Substitutions in a minibinder against an archaeal PUA domain protein

The target is a PUA domain-containing protein from Archaea, possibly a single domain of it: MRKAAAQSGELRRLSIMVDYLFGRGVSRALPKEGVRLAYSRRSGRVKLAFHGEDLIATVKPNGAFALTMYGARVLSKSPRFRDNFVEVEPDAEEFVRGGKSVFSKFVRSAGKNVYPRSEVVVVGRGRKVLGVGISVMNGKHMALFKSGVAVKVRAGLER

The starting design is a minibinder of 64 residues: MTFEEFRERSLANGAKMSDEQLRAIFDFAKDDPAKLAFFINNPSKSGPKGQFLDFMDYEDEQEQ

Folding the sequences together gives this model.
Amino acid sequence: MRKAAAQSGELRRLSIMVDYLFGRGVSRALPKEGVRLAYSRRSGRVKLAFHGEDLIATVKPNGAFALTMYGARVLSKSPRFRDNFVEVEPDAEEFVRGGKSVFSKFVRSAGKNVYPRSEVVVVGRGRKVLGVGISVMNGKHMALFKSGVAVKVRAGLER
Amino acid sequence: MTFEEFRERSLANGAKMSDEQLRAIFDFAKDDPAKLAFFINNPSKSGPKGQFLDFMDYEDEQEQ
């Protein structure tokens, strides 16, 4: 396992990735200390991002993030990260906490960065983080096509 | 496998992690039985970061 660069360099690298994926300035929500990256030995690409012992995200071969619930909460401190949110109706919150996918009919709103296969955070009342997953459709289409799965939830808040 | 099953087996094998840390591992690995088996059977005494690093080494060794 190749060791990461100096801690400030790792934060800078993660910040560039976060801002590219989720919006300019979102990386300002990242912790200022304790950020570490792990790299593939074969490709040299970033595979994991940590804050201390807590995983923020894994990085897919195509460069996309799979956020953990912790990572979603960290980034959600930035108002700019809300462009990646899918807000659900109150009646759907329990299902999302349990890790169930979101049907389009339960979507209250979706941010402008929500596109097919994009990483999204499912939120409830008060922008409470309920789950993370992959969008199936463009956020604008969720309001138009009130049928089918809108977000395939990978992880929910409930244990 | 459910999170609760994963948690119970991981703790029985010596994992020393919070439920949130165990959840992060489970969510990373739950779609691949081989990944789940690795994390259950190879707890790291240095914590969840160490376990992920061990997995990356294991994964590299499986690549042909």
């Amino acid at each position: 396992m190749r060791k990461a660069a100096a801690q400030s360099g790792e934060l800078r690298r993660l910040s560039i990735m976060v801002d590219y994926l989720f919006g300019r300035g979102v990386s300002r929500a990242l912790p200022k200390e304790g950020v570490r990256l792990a790299y593939s030995r074969r490709s040299g690409r970033v595979k994991l991002a940590f804050h201390g012992e807590d995983l923020i995200a894994t990085v897919k071969p195509n460069g996309a993030f799979a956020l953990t619930m912790y990572g979603a909460r960290v980034l959600s401190k930035s108002p700019r990260f809300r462009d990646n949110f899918v807000e659900v109706e109150p009646d759907a919150e329990e299902f999302v906490r349990g890790g169930k996918s979101v049907f389009s009919k339960f979507v209250r709103s979706a941010g402008k960065n929500v596109y097919p296969r994009s990483e999204v955070v499912v939120v409830g009342r008060g922008r409470k983080v309920l789950g993370v997953g992959i969008s199936v459709m463009n956020g604008k289409h969720m309001a138009l096509f009130k049928s089918g799965v809108a977000v395939k939830v990978r992880a929910g808040l409930e244990r | 496998m459910t999170f609760e099953e994963f948690r119970e087996r991981s703790l029985a094998n010596g994992a020393k992690m919070s439920d949130e840390q165990l959840r992060a591992i489970f969510d990373f690995a739950k779609d691949d039985p081989a990944k789940l088996a690795f994390f259950i059977n190879n707890p790291s005494k240095s914590g969840p970061k160490g376990q992920f690093l061990d997995f990356m080494d294991y994964e590299d060794e499986q690549e042909q």

The site spans target strands, which carry A38, K47, L48, F50, D54, L55, T58 and R154, and loops, which carry S40, R41, R42, E53, T68 and R159. All structures and binding effects described here are computed rather than measured. The starting design, which has no reliably modelled position on the target, serves as the first running best.

1. F28Q, in the binder's second helix, reduces predicted binding. A polar amide replaces an aromatic ring, but neither design can be placed on the target with confidence, so contacts cannot explain the difference. The running best keeps F28.

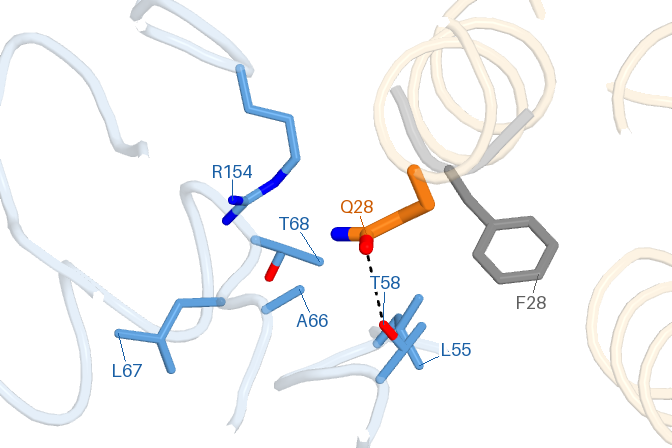
F28Q near target L55, T58, T68 and R154, with the old side chain in gray, the new one in orange and target residues in blue. The close-ups each come from a single predicted structure, whose polar contacts are dashed; the discussion ignores those that don't recur across predictions.

2. E63A, in the loop at the binder's C-terminus, leaves predicted binding essentially unchanged. Removing this negative charge does not settle the binder into a defined position, and the substitution is dropped.

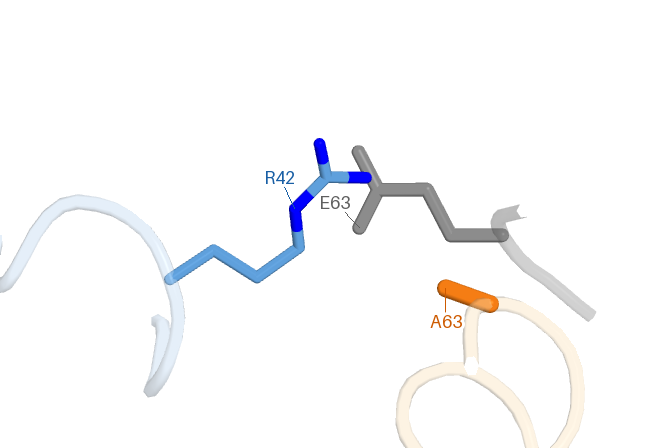
E63A, shown with target R42.

3. With F52W, in the binder's fourth helix, predicted affinity increases. The complex now has a well-defined arrangement, with W52 resting against target L48, F50 and L55. Indole is larger than a phenyl ring and probably covers this hydrophobic patch more fully. The candidate becomes the running best.

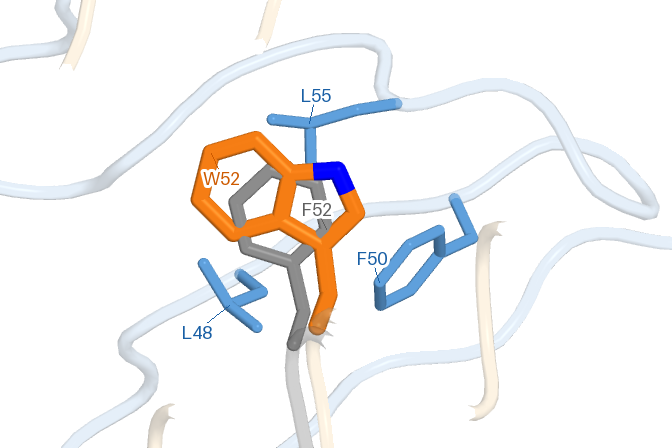
F52W beside target L48, F50 and L55.

4. M56L, one turn along the same helix, comes out ahead in the prediction. Methionine touches target A38, Y39, K47 and L48, whereas leucine here concentrates on K47 and L48. The gain may come from fit, since a branched, less flexible side chain gives up less freedom on burial. L56 is carried forward.

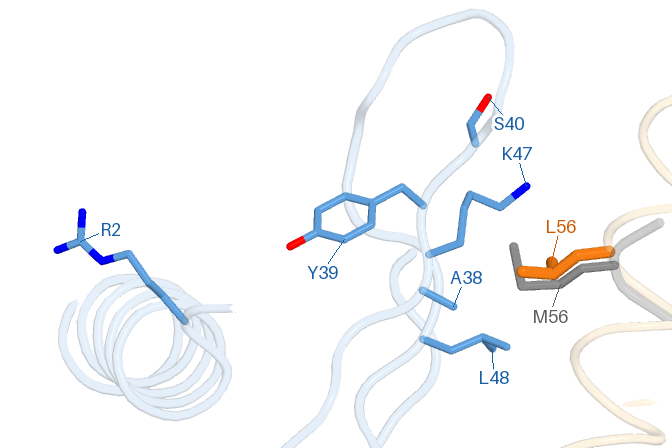
M56L among target A38, Y39, K47 and L48.

5. Reverting the binder's tryptophan with W52F decreases predicted affinity. Phenylalanine still meets target L48, F50 and L55, but loses the contact with T58 that W52 makes in the running best. This supports the inference that the reach of the larger ring matters, and W52 stays.

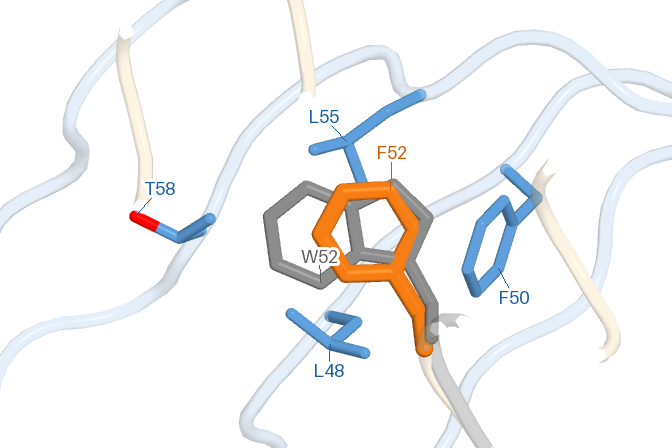
W52F against target L48, F50, L55 and T58.

6. Q21K, W52F and E63Q together come out far behind in the prediction. In the second helix, K21 turns a hydrogen bond with target D54 into a salt bridge, and elsewhere binder E4 pairs with target R159. However, F52 again falls short of target T58, and Q63 loses a backbone hydrogen bond to target R42. The new charge pairs apparently do not compensate, and the candidate is discarded.

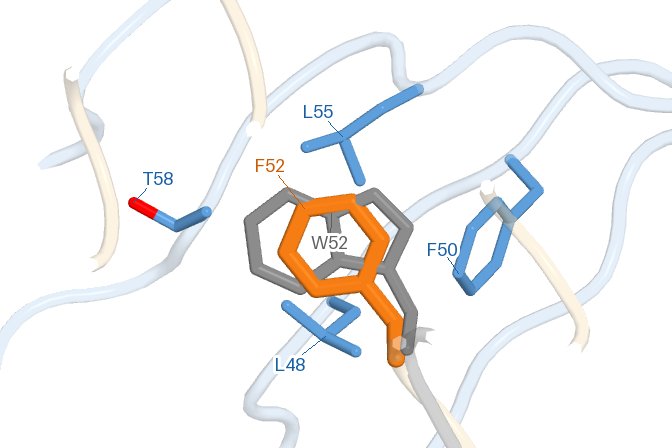
The W52F substitution of this candidate, with target L48, F50, L55 and T58.

7. F28Q, now made in a binder carrying W52 and L56, sharply reduces predicted binding. F28 lies against target T58, and with glutamine the complex is no longer reliably modelled. In this setting the ring seems to support either the interface or the binder's own fold, and it is retained.

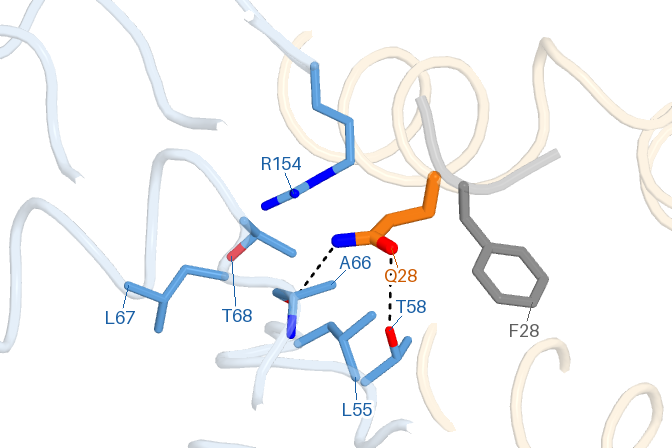
F28Q in the neighbourhood of target T58, A66, T68 and R154.

8. When G47E, G50M and W52M are combined, predicted affinity decreases steeply. Both binder glycines, around the start of the fourth helix, only graze target E53, while W52 covers the hydrophobic patch. The candidate has no dependable binding position. Loss of the indole is a plausible cause, although larger residues may also be unwelcome at the glycines. None is kept.

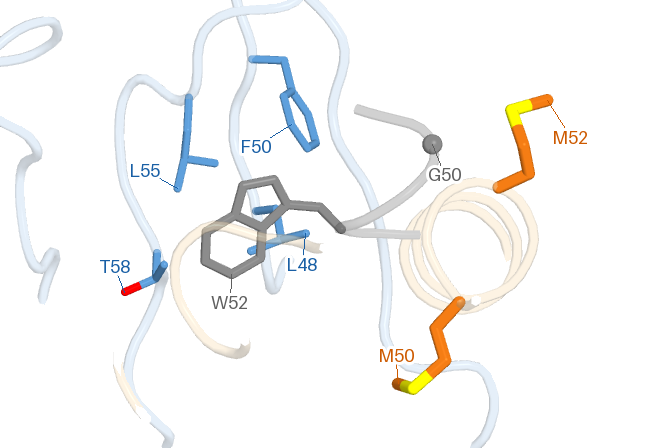
W52M and G50M laid onto the earlier design's pose, with target L48, F50, L55 and T58.

9. K30E, K49V and Q64W put the candidate far behind in the prediction. The binder's lysines sit near like charges, K30 by target R159 and K49 by target R36, but both also make contacts. K30 hydrogen-bonds to the backbone of target R154, and K49 lies along target F50 and E53. Q64 merely brushes target R42. The candidate's placement becomes uncertain, no substitution can be singled out, and all are dropped.

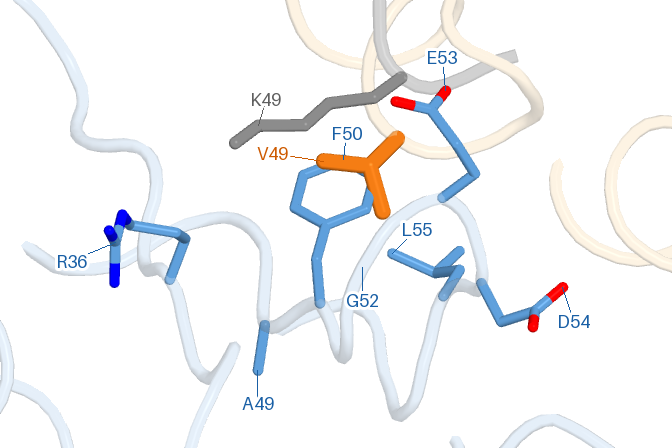
K49V superimposed on the earlier design's pose, near target R36, F50 and E53.

10. With E20D, Q21V, P48S and K49Y, predicted binding is about the same. D20 gives up a salt bridge to target R73, and V21 trades a hydrogen bond to target D54 for packing. Binder W52 also loses target T58, and binder E59 its pairing with target K47. In return, S48 hydrogen-bonds to target E53, while Y49 lies against target R36 and bonds to the L37 backbone. Gains and losses seem to cancel, and the running best stands.

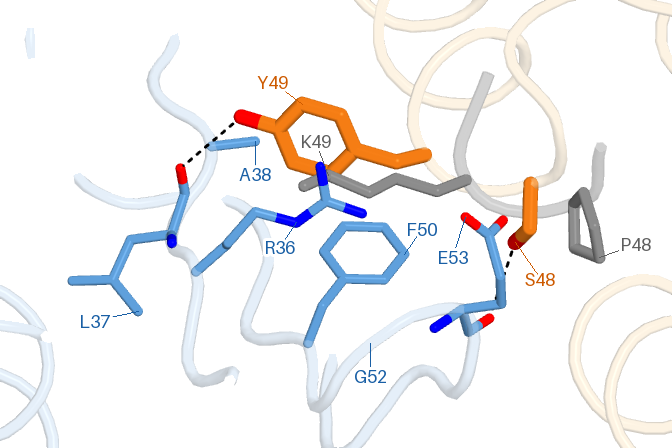
K49Y and P48S with target R36, L37, F50 and E53.

11. Q21L, R23M, E59N and E63M greatly reduce predicted binding. In the running best, these binder positions respectively hydrogen-bond to target D54, lean on R159, form a salt bridge with K47 and make a backbone hydrogen bond to R42. The candidate cannot be confidently placed, perhaps because so many polar and charged groups go at once, and it is set aside.

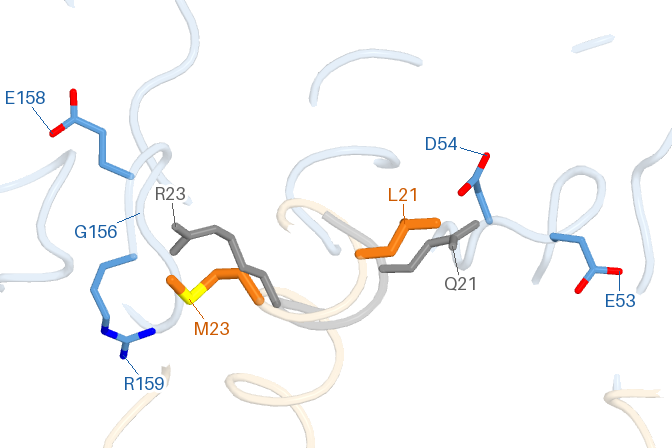
Q21L and R23M laid onto the earlier design's pose, with target E53, D54 and R159.

12. P48Q, at the start of the binder's fourth helix, comes out behind in the prediction. Proline's packing against target E53 gives way to a hydrogen bond with that residue's backbone, while binder E4 and R23 gain contacts with target R159 and A155. These contacts do not explain the decline; proline may suit the helix's first turn better. P48 remains.

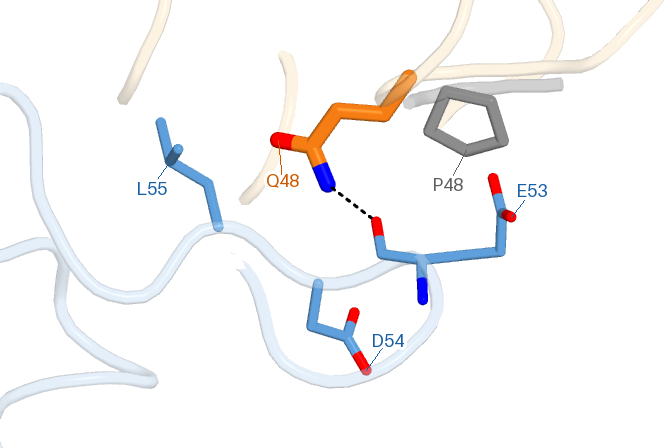
P48Q next to target E53, D54 and L55.

13. Q21K, P48F and E63Q together improve predicted binding. F48 reaches target L55, adding a ring to the patch that W52 occupies, and K21 forms a salt bridge with target D54. Binder D60 gains a hydrogen bond to target S40, although binder positions 49 and 63 lose their backbone bonds to target E53 and R42. Since Q21K and E63Q do not rescue candidate 6, F48 is a likely contributor, but it is not tested alone. All three enter the running best.

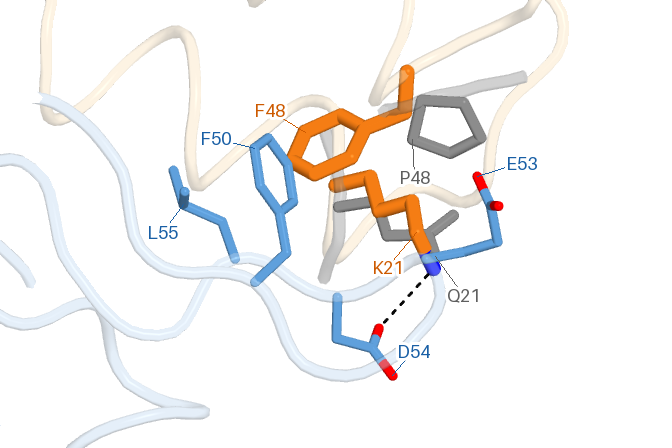
Q21K and P48F with target F50, E53, D54 and L55.

14. With D27L, L56V and D57W, predicted affinity decreases greatly. In the running best, D27 touches target A155, L56 fits against target A38, K47 and L48, and D57 pairs with target R41. The candidate has no trustworthy placement. Valine may be too short and is a poorer helix former, and tryptophan cannot replace a salt bridge, but their effects cannot be separated. The running best is unchanged.

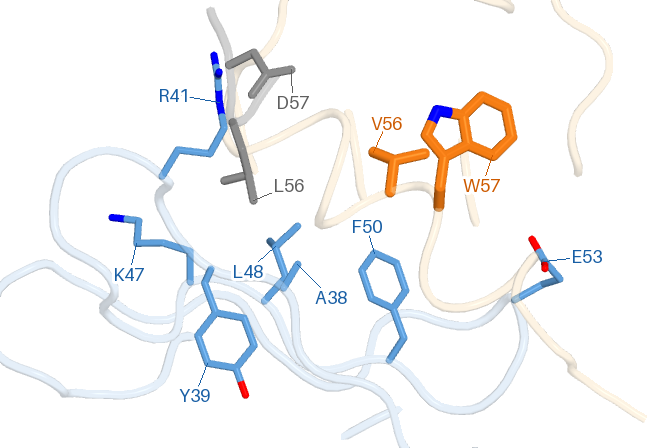
L56V and D57W superimposed on the earlier design's pose, with target A38, R41, K47 and L48.

15. A24V, F28Q, D54N and Y58W come out ahead in the prediction. Whereas A24 hardly reaches target T68, V24 packs against target L55. Q28 stays against target T58, adds T68, and hydrogen-bonds to T58, R154 and the A66 backbone. Binder N54 and W58 make no steady target contact. Elsewhere, binder K21, D27 and K30 gain interactions with target E53, R159 and R154, while E20 loses its bridge to target R73. The contrast with candidates 1 and 7 suggests that Q28 depends on its neighbours, possibly V24. All four are carried forward.

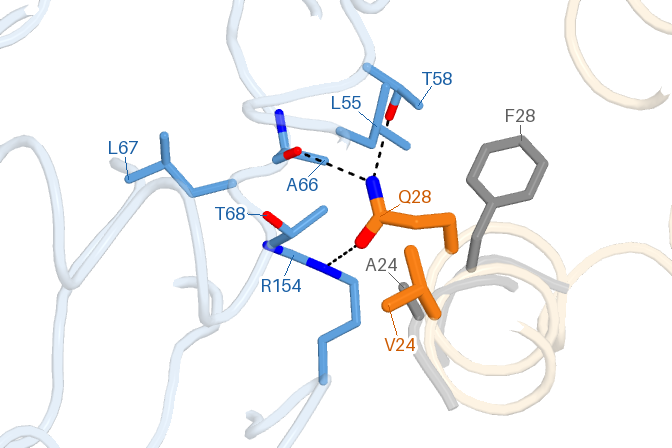
F28Q and A24V among target L55, T58, A66, T68 and R154.

16. V24A, Q28F, F48M and Q63E strongly reduce predicted binding. A24 no longer reaches target L55, F28 cannot make glutamine's hydrogen bonds, and M48 offers target D54 and L55 a flexible chain in place of a ring. Binder position 63 has no steady contact either way. The interactions just gained by binder K21, D27 and K30 disappear, although E20 regains target R73. Thinner cover of target L55 may contribute, and the candidate is discarded.

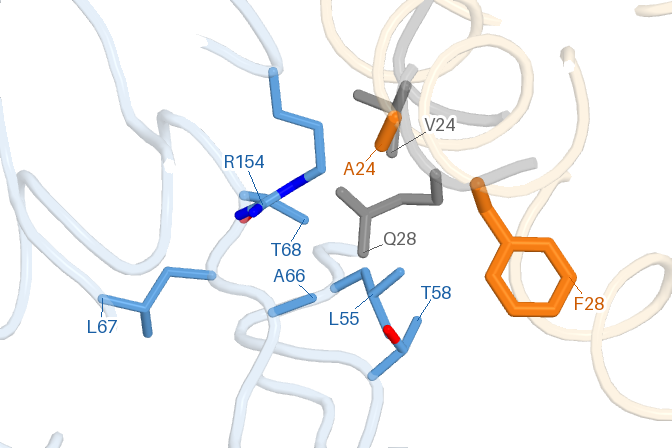
Q28F and V24A with target L55, T58, T68 and R154.

17. E20D, in the second helix, has no appreciable effect on predicted affinity. Neither side chain steadily engages the target, so shortening it while keeping the charge presumably costs little. The running best keeps E20.

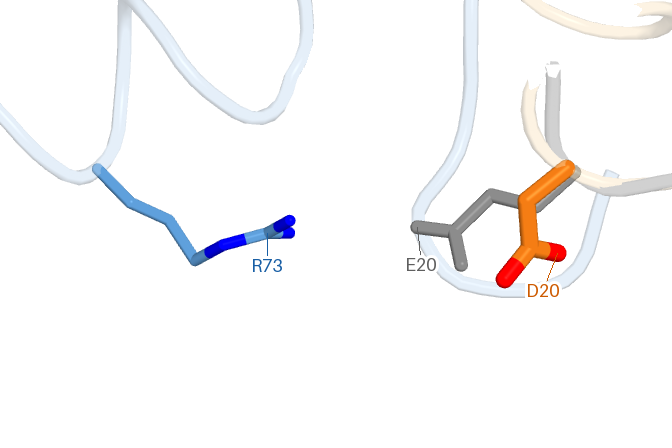
E20D, shown with target R73.

18. K21Y, L56F and Q63W come out far behind in the prediction, with no reliable placement. Tyrosine cannot reproduce the salt bridge from K21 to target D54, and phenylalanine may be too bulky for leucine's space beside target A38, K47 and L48. Q63 has no steady contact to lose. The cause is not isolated, and none is adopted.

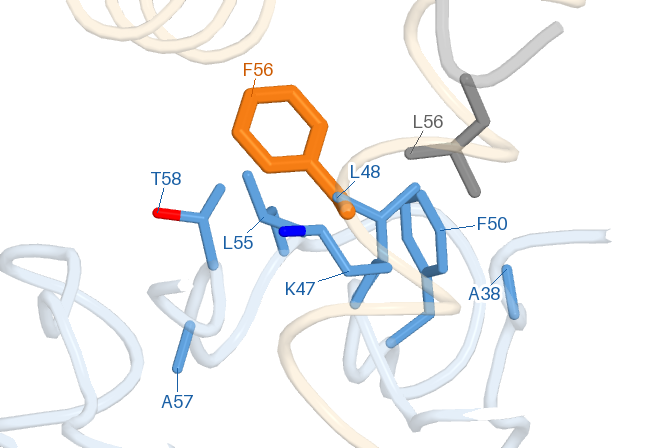
L56F laid onto the earlier design's pose, near target A38, K47 and L48.

19. Q28F alone leaves predicted binding about the same. Phenylalanine keeps the packing against target T58 but forfeits the amide's hydrogen bonds, and binder K21 and R23 lose bonds to the backbones of target E53 and R159. Glutamine's network may do little more than repay the cost of removing the amide from water, so the gain in candidate 15 probably owes more to its other substitutions. Q28 stays.

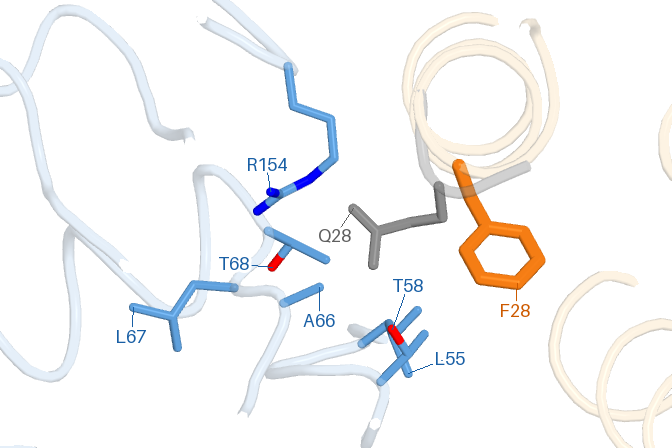
Q28F beside target T58, A66, T68 and R154.

The best design overall is candidate 15, far ahead of the start in the prediction and with a confidently modelled interface. It carries Q21K, A24V, F28Q, P48F, F52W, D54N, M56L, Y58W and E63Q: MTFEEFRERSLANGAKMSDEKLRVIFDQAKDDPAKLAFFINNPSKSGFKGQWLNFLDWEDEQQQ

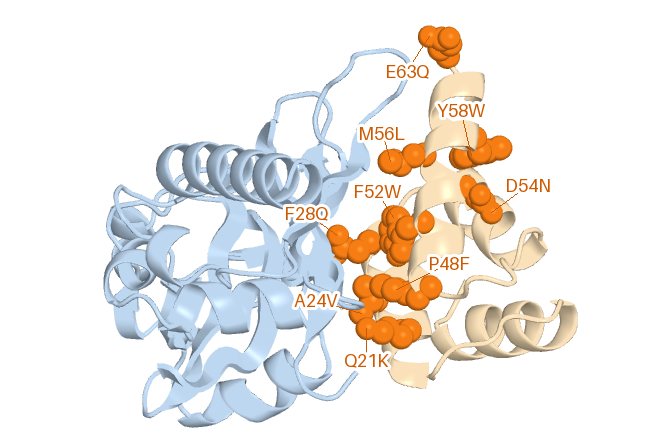
The final complex, with the target in pale blue, the binder in pale orange and side chains that differ from the start as orange spheres.

The predictions favor a binder that covers the hydrophobic patch on the target's strands with well-sized side chains. The firmest evidence is for tryptophan at binder position 52, spanning target L48, F50, L55 and T58, and leucine at 56, against target A38, K47 and L48. An aromatic ring at binder position 48 and valine at 24 extend the cover around target L55, though their support comes only from combined substitutions. Binder position 28 accepts phenylalanine against target T58, and glutamine only in suitable surroundings.

Around this core, the favored design matches the target's charges: binder K21 pairs with target D54, binder D27 with target R159 and binder D57 with target R41, while binder D60 hydrogen-bonds to target S40. Binder positions 20 and 63 appear to matter little. The predictions argue against a smaller residue at 52 and, less directly, against valine or phenylalanine at 56 or the replacement of several polar rim residues at once. Added hydrogen bonds and salt bridges do not by themselves ensure higher predicted affinity, particularly when packing is given up in the same candidate.